Researcher: The target is a DUF2634 domain-containing protein from Bacillales: MKTLKIENGDFVFDEKGELAMVEGDEEIAQGVEMSLSIRKDEFELDEYIGLDRTNVENKQAKEEEIIEDILEALQVMTDQNLIEGADNIEISKEGRMATVSMDIIKTDGTDIKMEGVDISGSQ

The starting binder is this nanobody: QVQLQESGGGLVQAGGSLRLSCAASGNILSDYGVGWYRQAPGKEREFVASIDPDDNTYYADSVKGRFTISRDNAKNTVYLQMNSLKPEDTAVYYCAVLLPPPGFPRISKRYWGQGTQVTVSS

The predicted pose of the binder on its target:
């Protein structure tokens, strides 16, 4: 399965001037990044799409609460059979930047290591 | 709390066979995905084999044709039959079951066993 490559919210062109594509693990990784980049309740058709940033934006929120928001956002992908799960979720916050690192569990039990995925919404 | 117990590890000569077993508290191994993973000293944990709830099986390239994962639902047990063992198979072997964490029923995480040592001598 292939899909269009997205960088910084836009399509990317390859060296031949054609639209770049992603497939396999890169397609899954892009889907995870996109799911976490969407602010929850942004789409009127499905209020469950995206990441609730209330806790990541709260100085007093526990890491566990932010992890729960991430799991909620990723359930859309499991509903679509794109991933099976996620574990080893670690949050890093420095100033106004927040990132997550985690293992994405594919449907065959192998995983994709995601490191430093932006969850602060500062793009 | 989910508890997994691996057994069947030990020391074996190269070319030999072992069968690992993974048993769980509760009757969970029949309904959820289960995988075997291994970790050699100084290396990252790596995937070995998995079986999903529909009994589809998946294998790392390094073990295909030598290892077989299976499930016995009557015994609530998952097995890893390891044949033609090589010294490079030496590692701690872990089983993991994929279960949703409390409050998040549509996404899974791995719940790990304690591991069992497999040592293959040349």

How does it sit?

Modeller: Nothing here is measured in a lab: both structures and outcomes are predictions. Numbering runs sequentially along each chain.

In the binder's CDR3, F104, R106 and I107 lie along the target helix spanning E68 to D79. Binder S108 pairs backbone to backbone with target strand residues E84 and A86, while binder R110 forms salt bridges to target D87, D103 and D111. Binder Y37, F47, S50 and Y58 meet the target around D108 to T110.

Researcher: What does S50R+Y58L do in CDR2?

Modeller: It scores above the start and becomes the baseline, the design that further edits build on. Binder S50's hydrogen bond to the target D108 backbone gives way to an arginine brushing target E84, K106, T107 and G109. L58 rests on target D108, as the tyrosine did. Binder E44 gains target K113, and binder L98 shifts from target I105 to E84. A positive charge may suit this acidic neighbourhood, but neither edit is isolated.

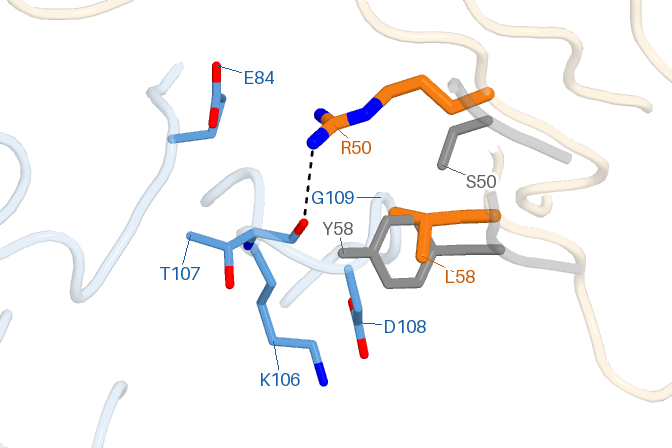
S50R+Y58L, with old side chains gray, new ones orange, and target E84 and K106 to G109 blue. The close-ups each come from a single predicted structure, whose polar contacts are dashed; the text goes by what most predictions agree on, which may be fewer bonds.

Researcher: And R50S+K109R?

Modeller: That scores far below the baseline. Binder R50 and CDR3's K109 only graze the target, the latter at target A86, D87 and I105, yet the variant cannot be placed reliably. Such light contacts don't explain the drop.

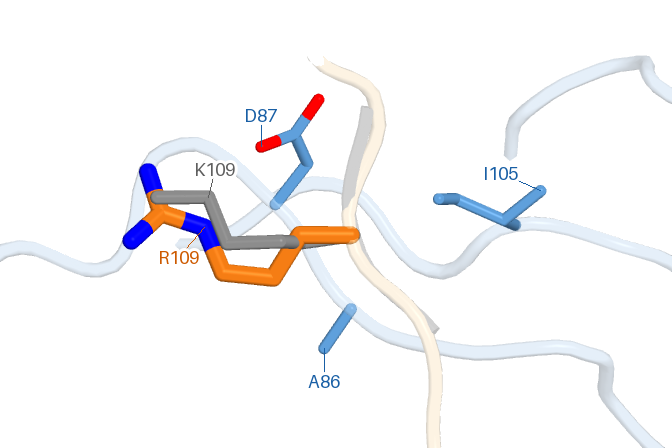
K109R with target A86, D87 and I105.

Researcher: What about P101L+R106L in CDR3?

Modeller: It falls far below the baseline, with no dependable pose. P101 only skims target L71, but R106 forms a salt bridge with target D79, which leucine cannot do. Losing that charge or the proline's rigidity could be responsible.

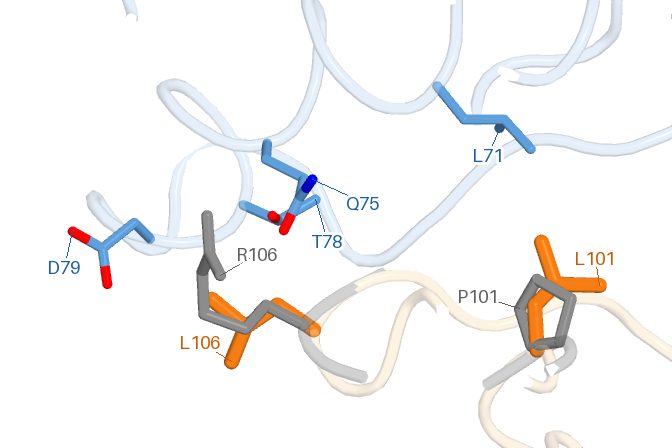
P101L+R106L with target L71, Q75, T78 and D79.

Researcher: How does R50S+L98F fare?

Modeller: Far below the baseline. It removes the CDR2 arginine and enlarges the CDR3 leucine lying against target E84. The resulting placement is too uncertain to show which edit matters.

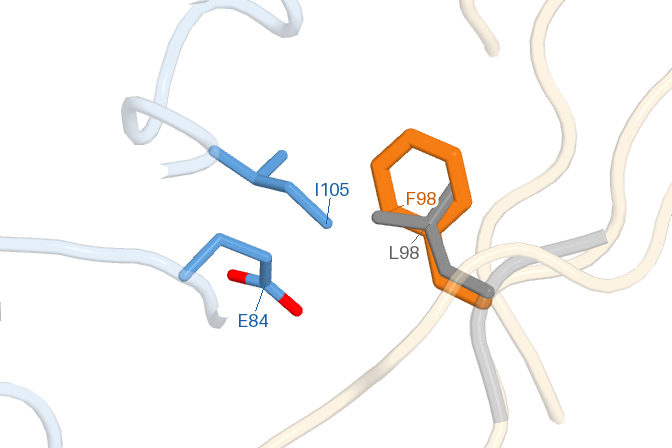
L98F with target E84 and I105.

Researcher: And P101D+S108Y?

Modeller: It scores about level, so the baseline stays. Binder position 101 still grazes target L71. Y108 keeps the backbone bonds to target E84 and A86 and adds packing against E84, while binder R106 loses target Q75 and binder I107 loses target L74. Strand pairing uses the main chain, which may be why a larger side chain fits.

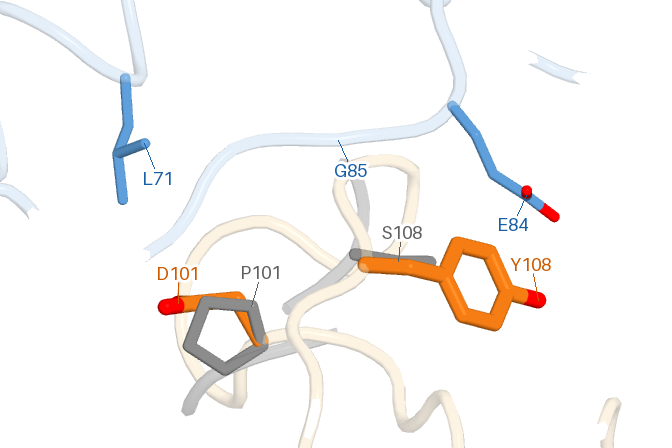
P101D+S108Y with target L71, E84 and G85.

Researcher: What happens with P101R+R110Y?

Modeller: The design drops far below the baseline. R101 gains packing against target L71 and a hydrogen bond to the target A86 backbone. Y110 keeps its backbone bond to target D87 and its contact with I105, and bonds to the target G109 backbone, but all three salt bridges disappear. The new contacts probably cannot replace a positive charge among those aspartates, though P101R may contribute.

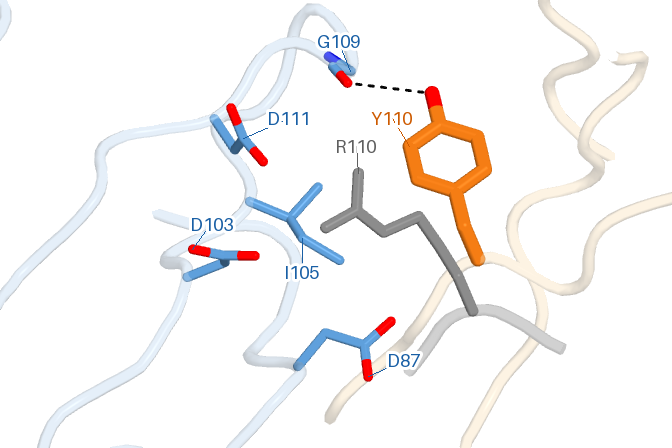
R110Y with target D87, D103, I105, G109 and D111.

Researcher: What about Y32N+P105E?

Modeller: This scores above the baseline, and both edits carry forward. Binder position 32, in CDR1, has no stable target contact before or after, and position 105, in CDR3, just brushes target Q75 either way. Binder R106 loses its backbone bond to Q75. The contacts leave the gain unexplained.

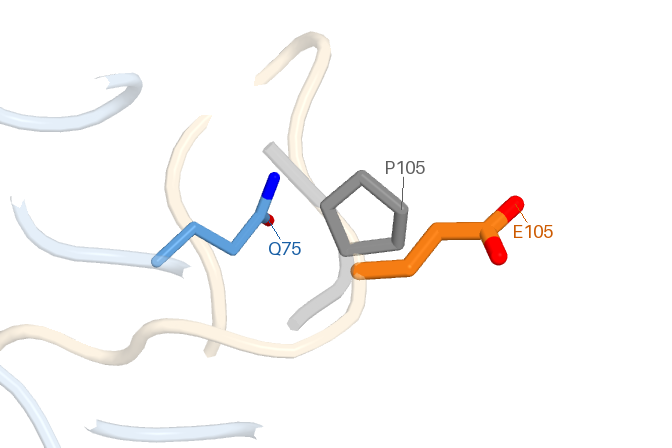
P105E with target Q75.

Researcher: And R106K+R110E?

Modeller: It lands far below the new baseline and has no trustworthy pose. Lysine retains the charge that R106 offered target D79, but E110 brings a negative charge where arginine paired with target D87 and D111. Repulsion there is the likelier cause.

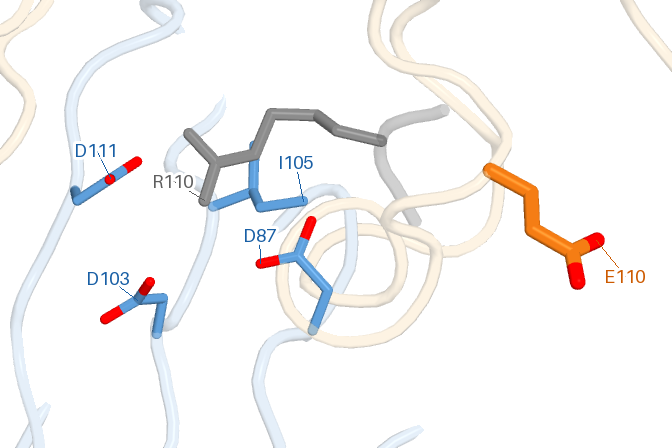
R110E overlaid on the earlier pose, with target D87, D103, I105 and D111.

Researcher: How about R106S+I107S?

Modeller: That pair scores far below the baseline. S106 touches target L71 and gives up the D79 salt bridge. Binder I107 nestled among target L71, L74, Q75, T78 and G85; serine packs against only L71 and L74, while hydrogen bonding to T78 and the L71 backbone. Those polar bonds apparently cannot make up for the lost charge and hydrophobic bulk.

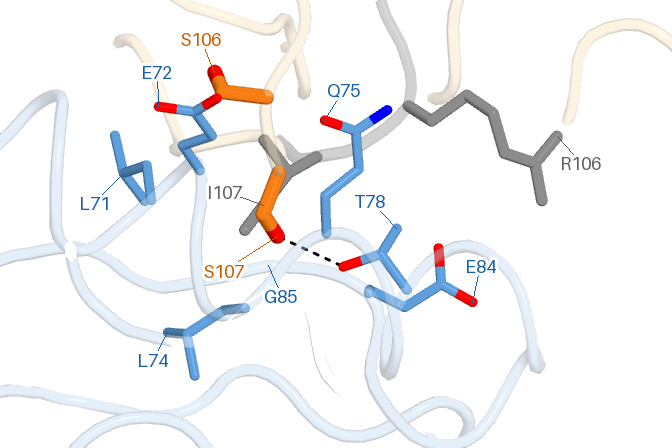
R106S+I107S with target L71, L74, Q75, T78 and G85.

Researcher: What does F104P+I107L do?

Modeller: It comes out far below the baseline. The F104 ring covered target E68, L71, E72 and Q75, whereas proline reaches only E72. L107 still lies against the target helix but loses T78 and picks up I83. Binder R106 moves toward target E68, and binder Y37 loses its bond to target G109, suggesting a disturbance beyond CDR3.

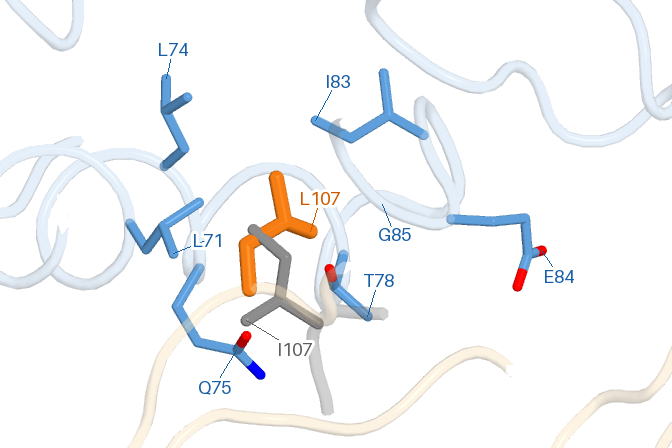
I107L with target L71, L74, Q75, T78 and I83.

Researcher: And S108T+R110E?

Modeller: Far below the baseline, without a reliable placement. Threonine could in principle keep S108's backbone pairing with target E84 and A86. Both trials containing R110E lose heavily, which points to the charge reversal beside target D87 and D111.

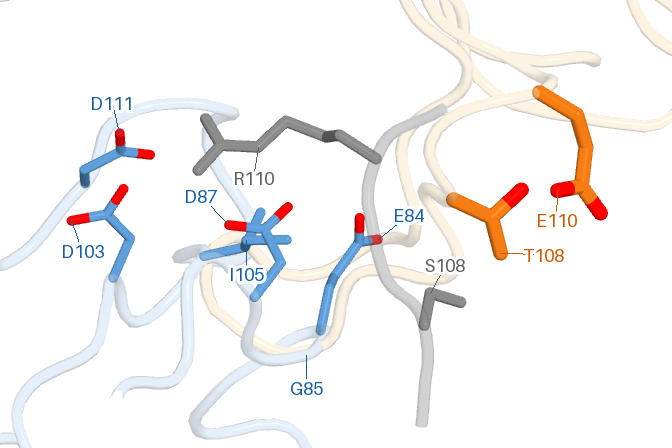
S108T+R110E overlaid on the earlier pose, with target E84, D87, D103 and D111.

Researcher: What about F104L+I107V?

Modeller: It scores below the baseline. L104 holds target L71 and E72 but loses E68 and Q75, and V107 no longer reaches target L74. Binder L98 also leaves target E84. Both replacements are hydrophobic but smaller, so the helix seems to reward size as well as greasiness.

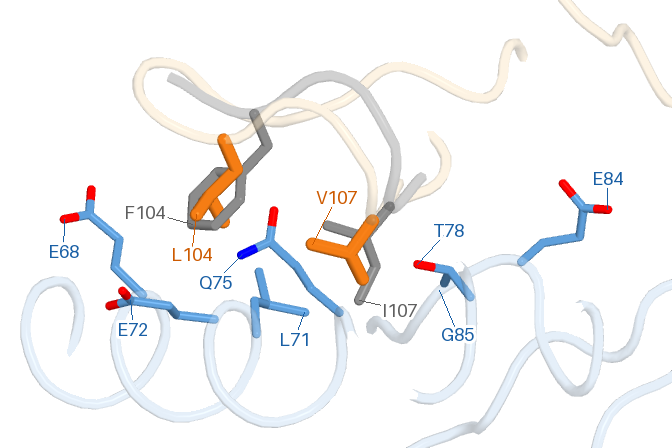
F104L+I107V with target E68, L71, E72, Q75 and T78.

Researcher: And F104L+R110G?

Modeller: This falls far below the baseline, and its pose is uncertain. The binder gives up both its ring on the target helix and the side chain bridging target D87 and D111. F104L does less harm when paired with I107V, so I suspect the missing arginine matters more.

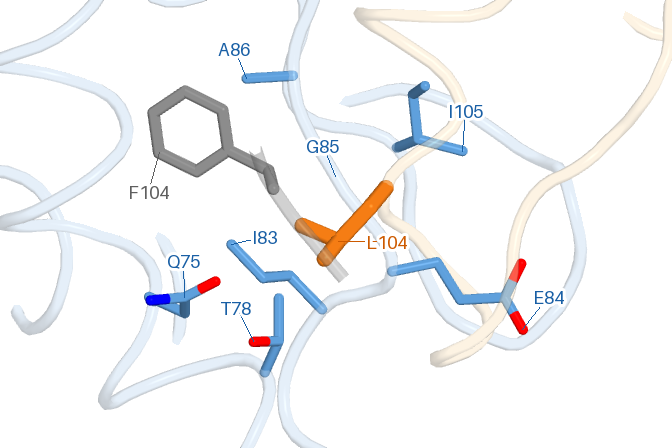
F104L overlaid on the earlier pose, with target Q75, T78 and I83 to A86.

Researcher: How does R50S+S108V compare?

Modeller: It roughly ties with the baseline and is not kept. By now R50 forms a salt bridge with target E84, whereas S50 has no lasting contact. V108 preserves the strand pairing and adds packing against E84. Either that compensates, or the bridge matters little here.

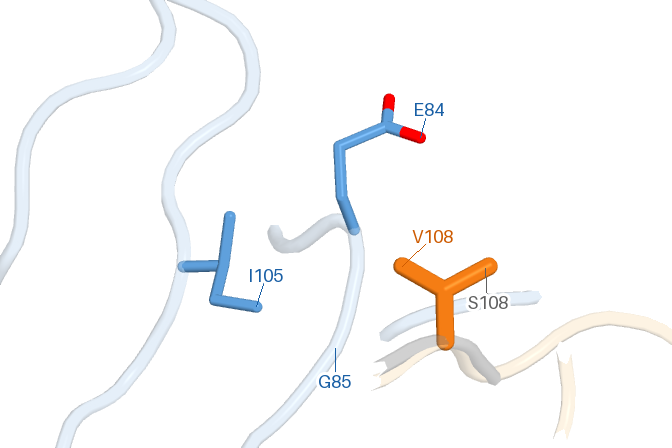
S108V with target E84, G85 and I105.

Researcher: What about L98A+I107W?

Modeller: It scores far below the baseline, with no credible pose. Alanine shortens the side chain that met target E84, and tryptophan may be too bulky for isoleucine's niche between the target helix and G85. Their effects cannot be separated.

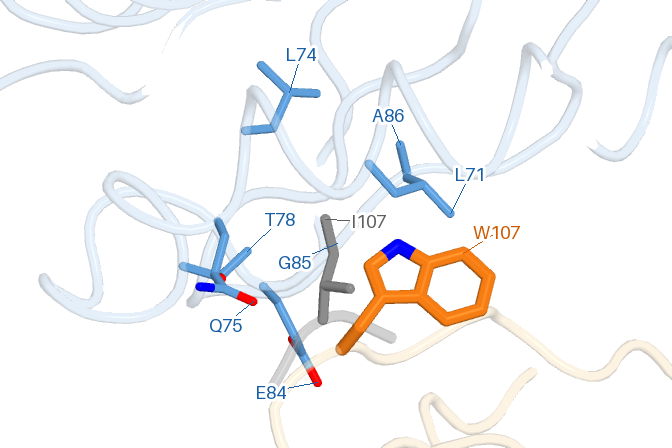
I107W with target L71, L74, Q75, T78 and G85.

Researcher: And R50S+L98F on the present baseline?

Modeller: This time it scores about even, leaving the baseline unchanged. Binder position 50 trades its salt bridge with target E84 for a bond to the D108 backbone. F98 meets target G109 instead of E84, while binder S108 gains a hydrogen bond to E84. The same pair lost heavily before Y32N+P105E, so its effect depends on the surrounding sequence.

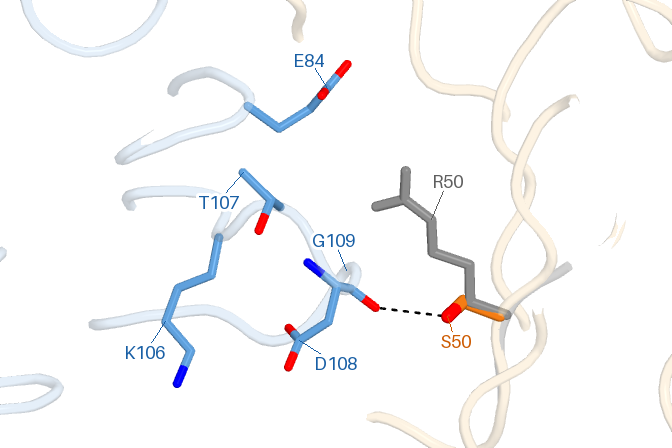
R50S with target E84 and K106 to G109.

Researcher: What does L58Y+L98F do?

Modeller: It scores above the baseline and is kept. The restored Y58 rests on target D108, as leucine did. F98 spans target E84, I105 and G109, where L98 packed against only E84, and binder F47 and R50 both gain target D108. The broader ring plausibly fills this space better, though the tyrosine may share the credit.

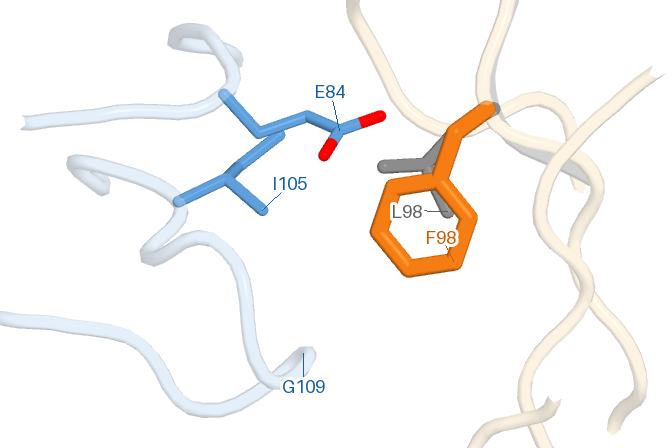
L98F with target E84, I105 and G109.

Researcher: Which design is best overall?

Modeller: The one carrying Y32N+S50R+L98F+P105E, which scores far above the start and has a confidently predicted interface: QVQLQESGGGLVQAGGSLRLSCAASGNILSDNGVGWYRQAPGKEREFVARIDPDDNTYYADSVKGRFTISRDNAKNTVYLQMNSLKPEDTAVYYCAVFLPPPGFERISKRYWGQGTQVTVSS

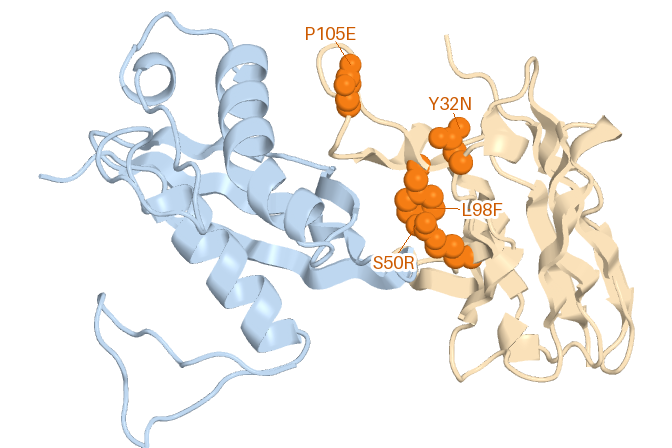
The final complex, target pale blue and binder pale orange, with the Y32N+S50R+L98F+P105E side chains as orange spheres.

Researcher: So what does this target want from a binder?

Modeller: The predictions favor a CDR3 combining hydrophobic packing with positive charge: aromatic F104 on the target helix, I107 between helix and strand, R106 beside target D79, and R110 among target D87, D103 and D111. Binder position 108 supplies backbone pairing and accepts serine, valine or tyrosine.

Around target D108 and G109, they favor binder F98 together with R50 and Y58, alongside the unedited framework Y37 and F47. Binder N32 and E105 help as a pair, for no evident contact reason.

They disfavor an acidic or neutral residue at binder position 110, losing the charge at 106, removing the ring at 104, and shrinking, reshaping or enlarging I107. Since the edits come in pairs, each single-position preference remains an inference.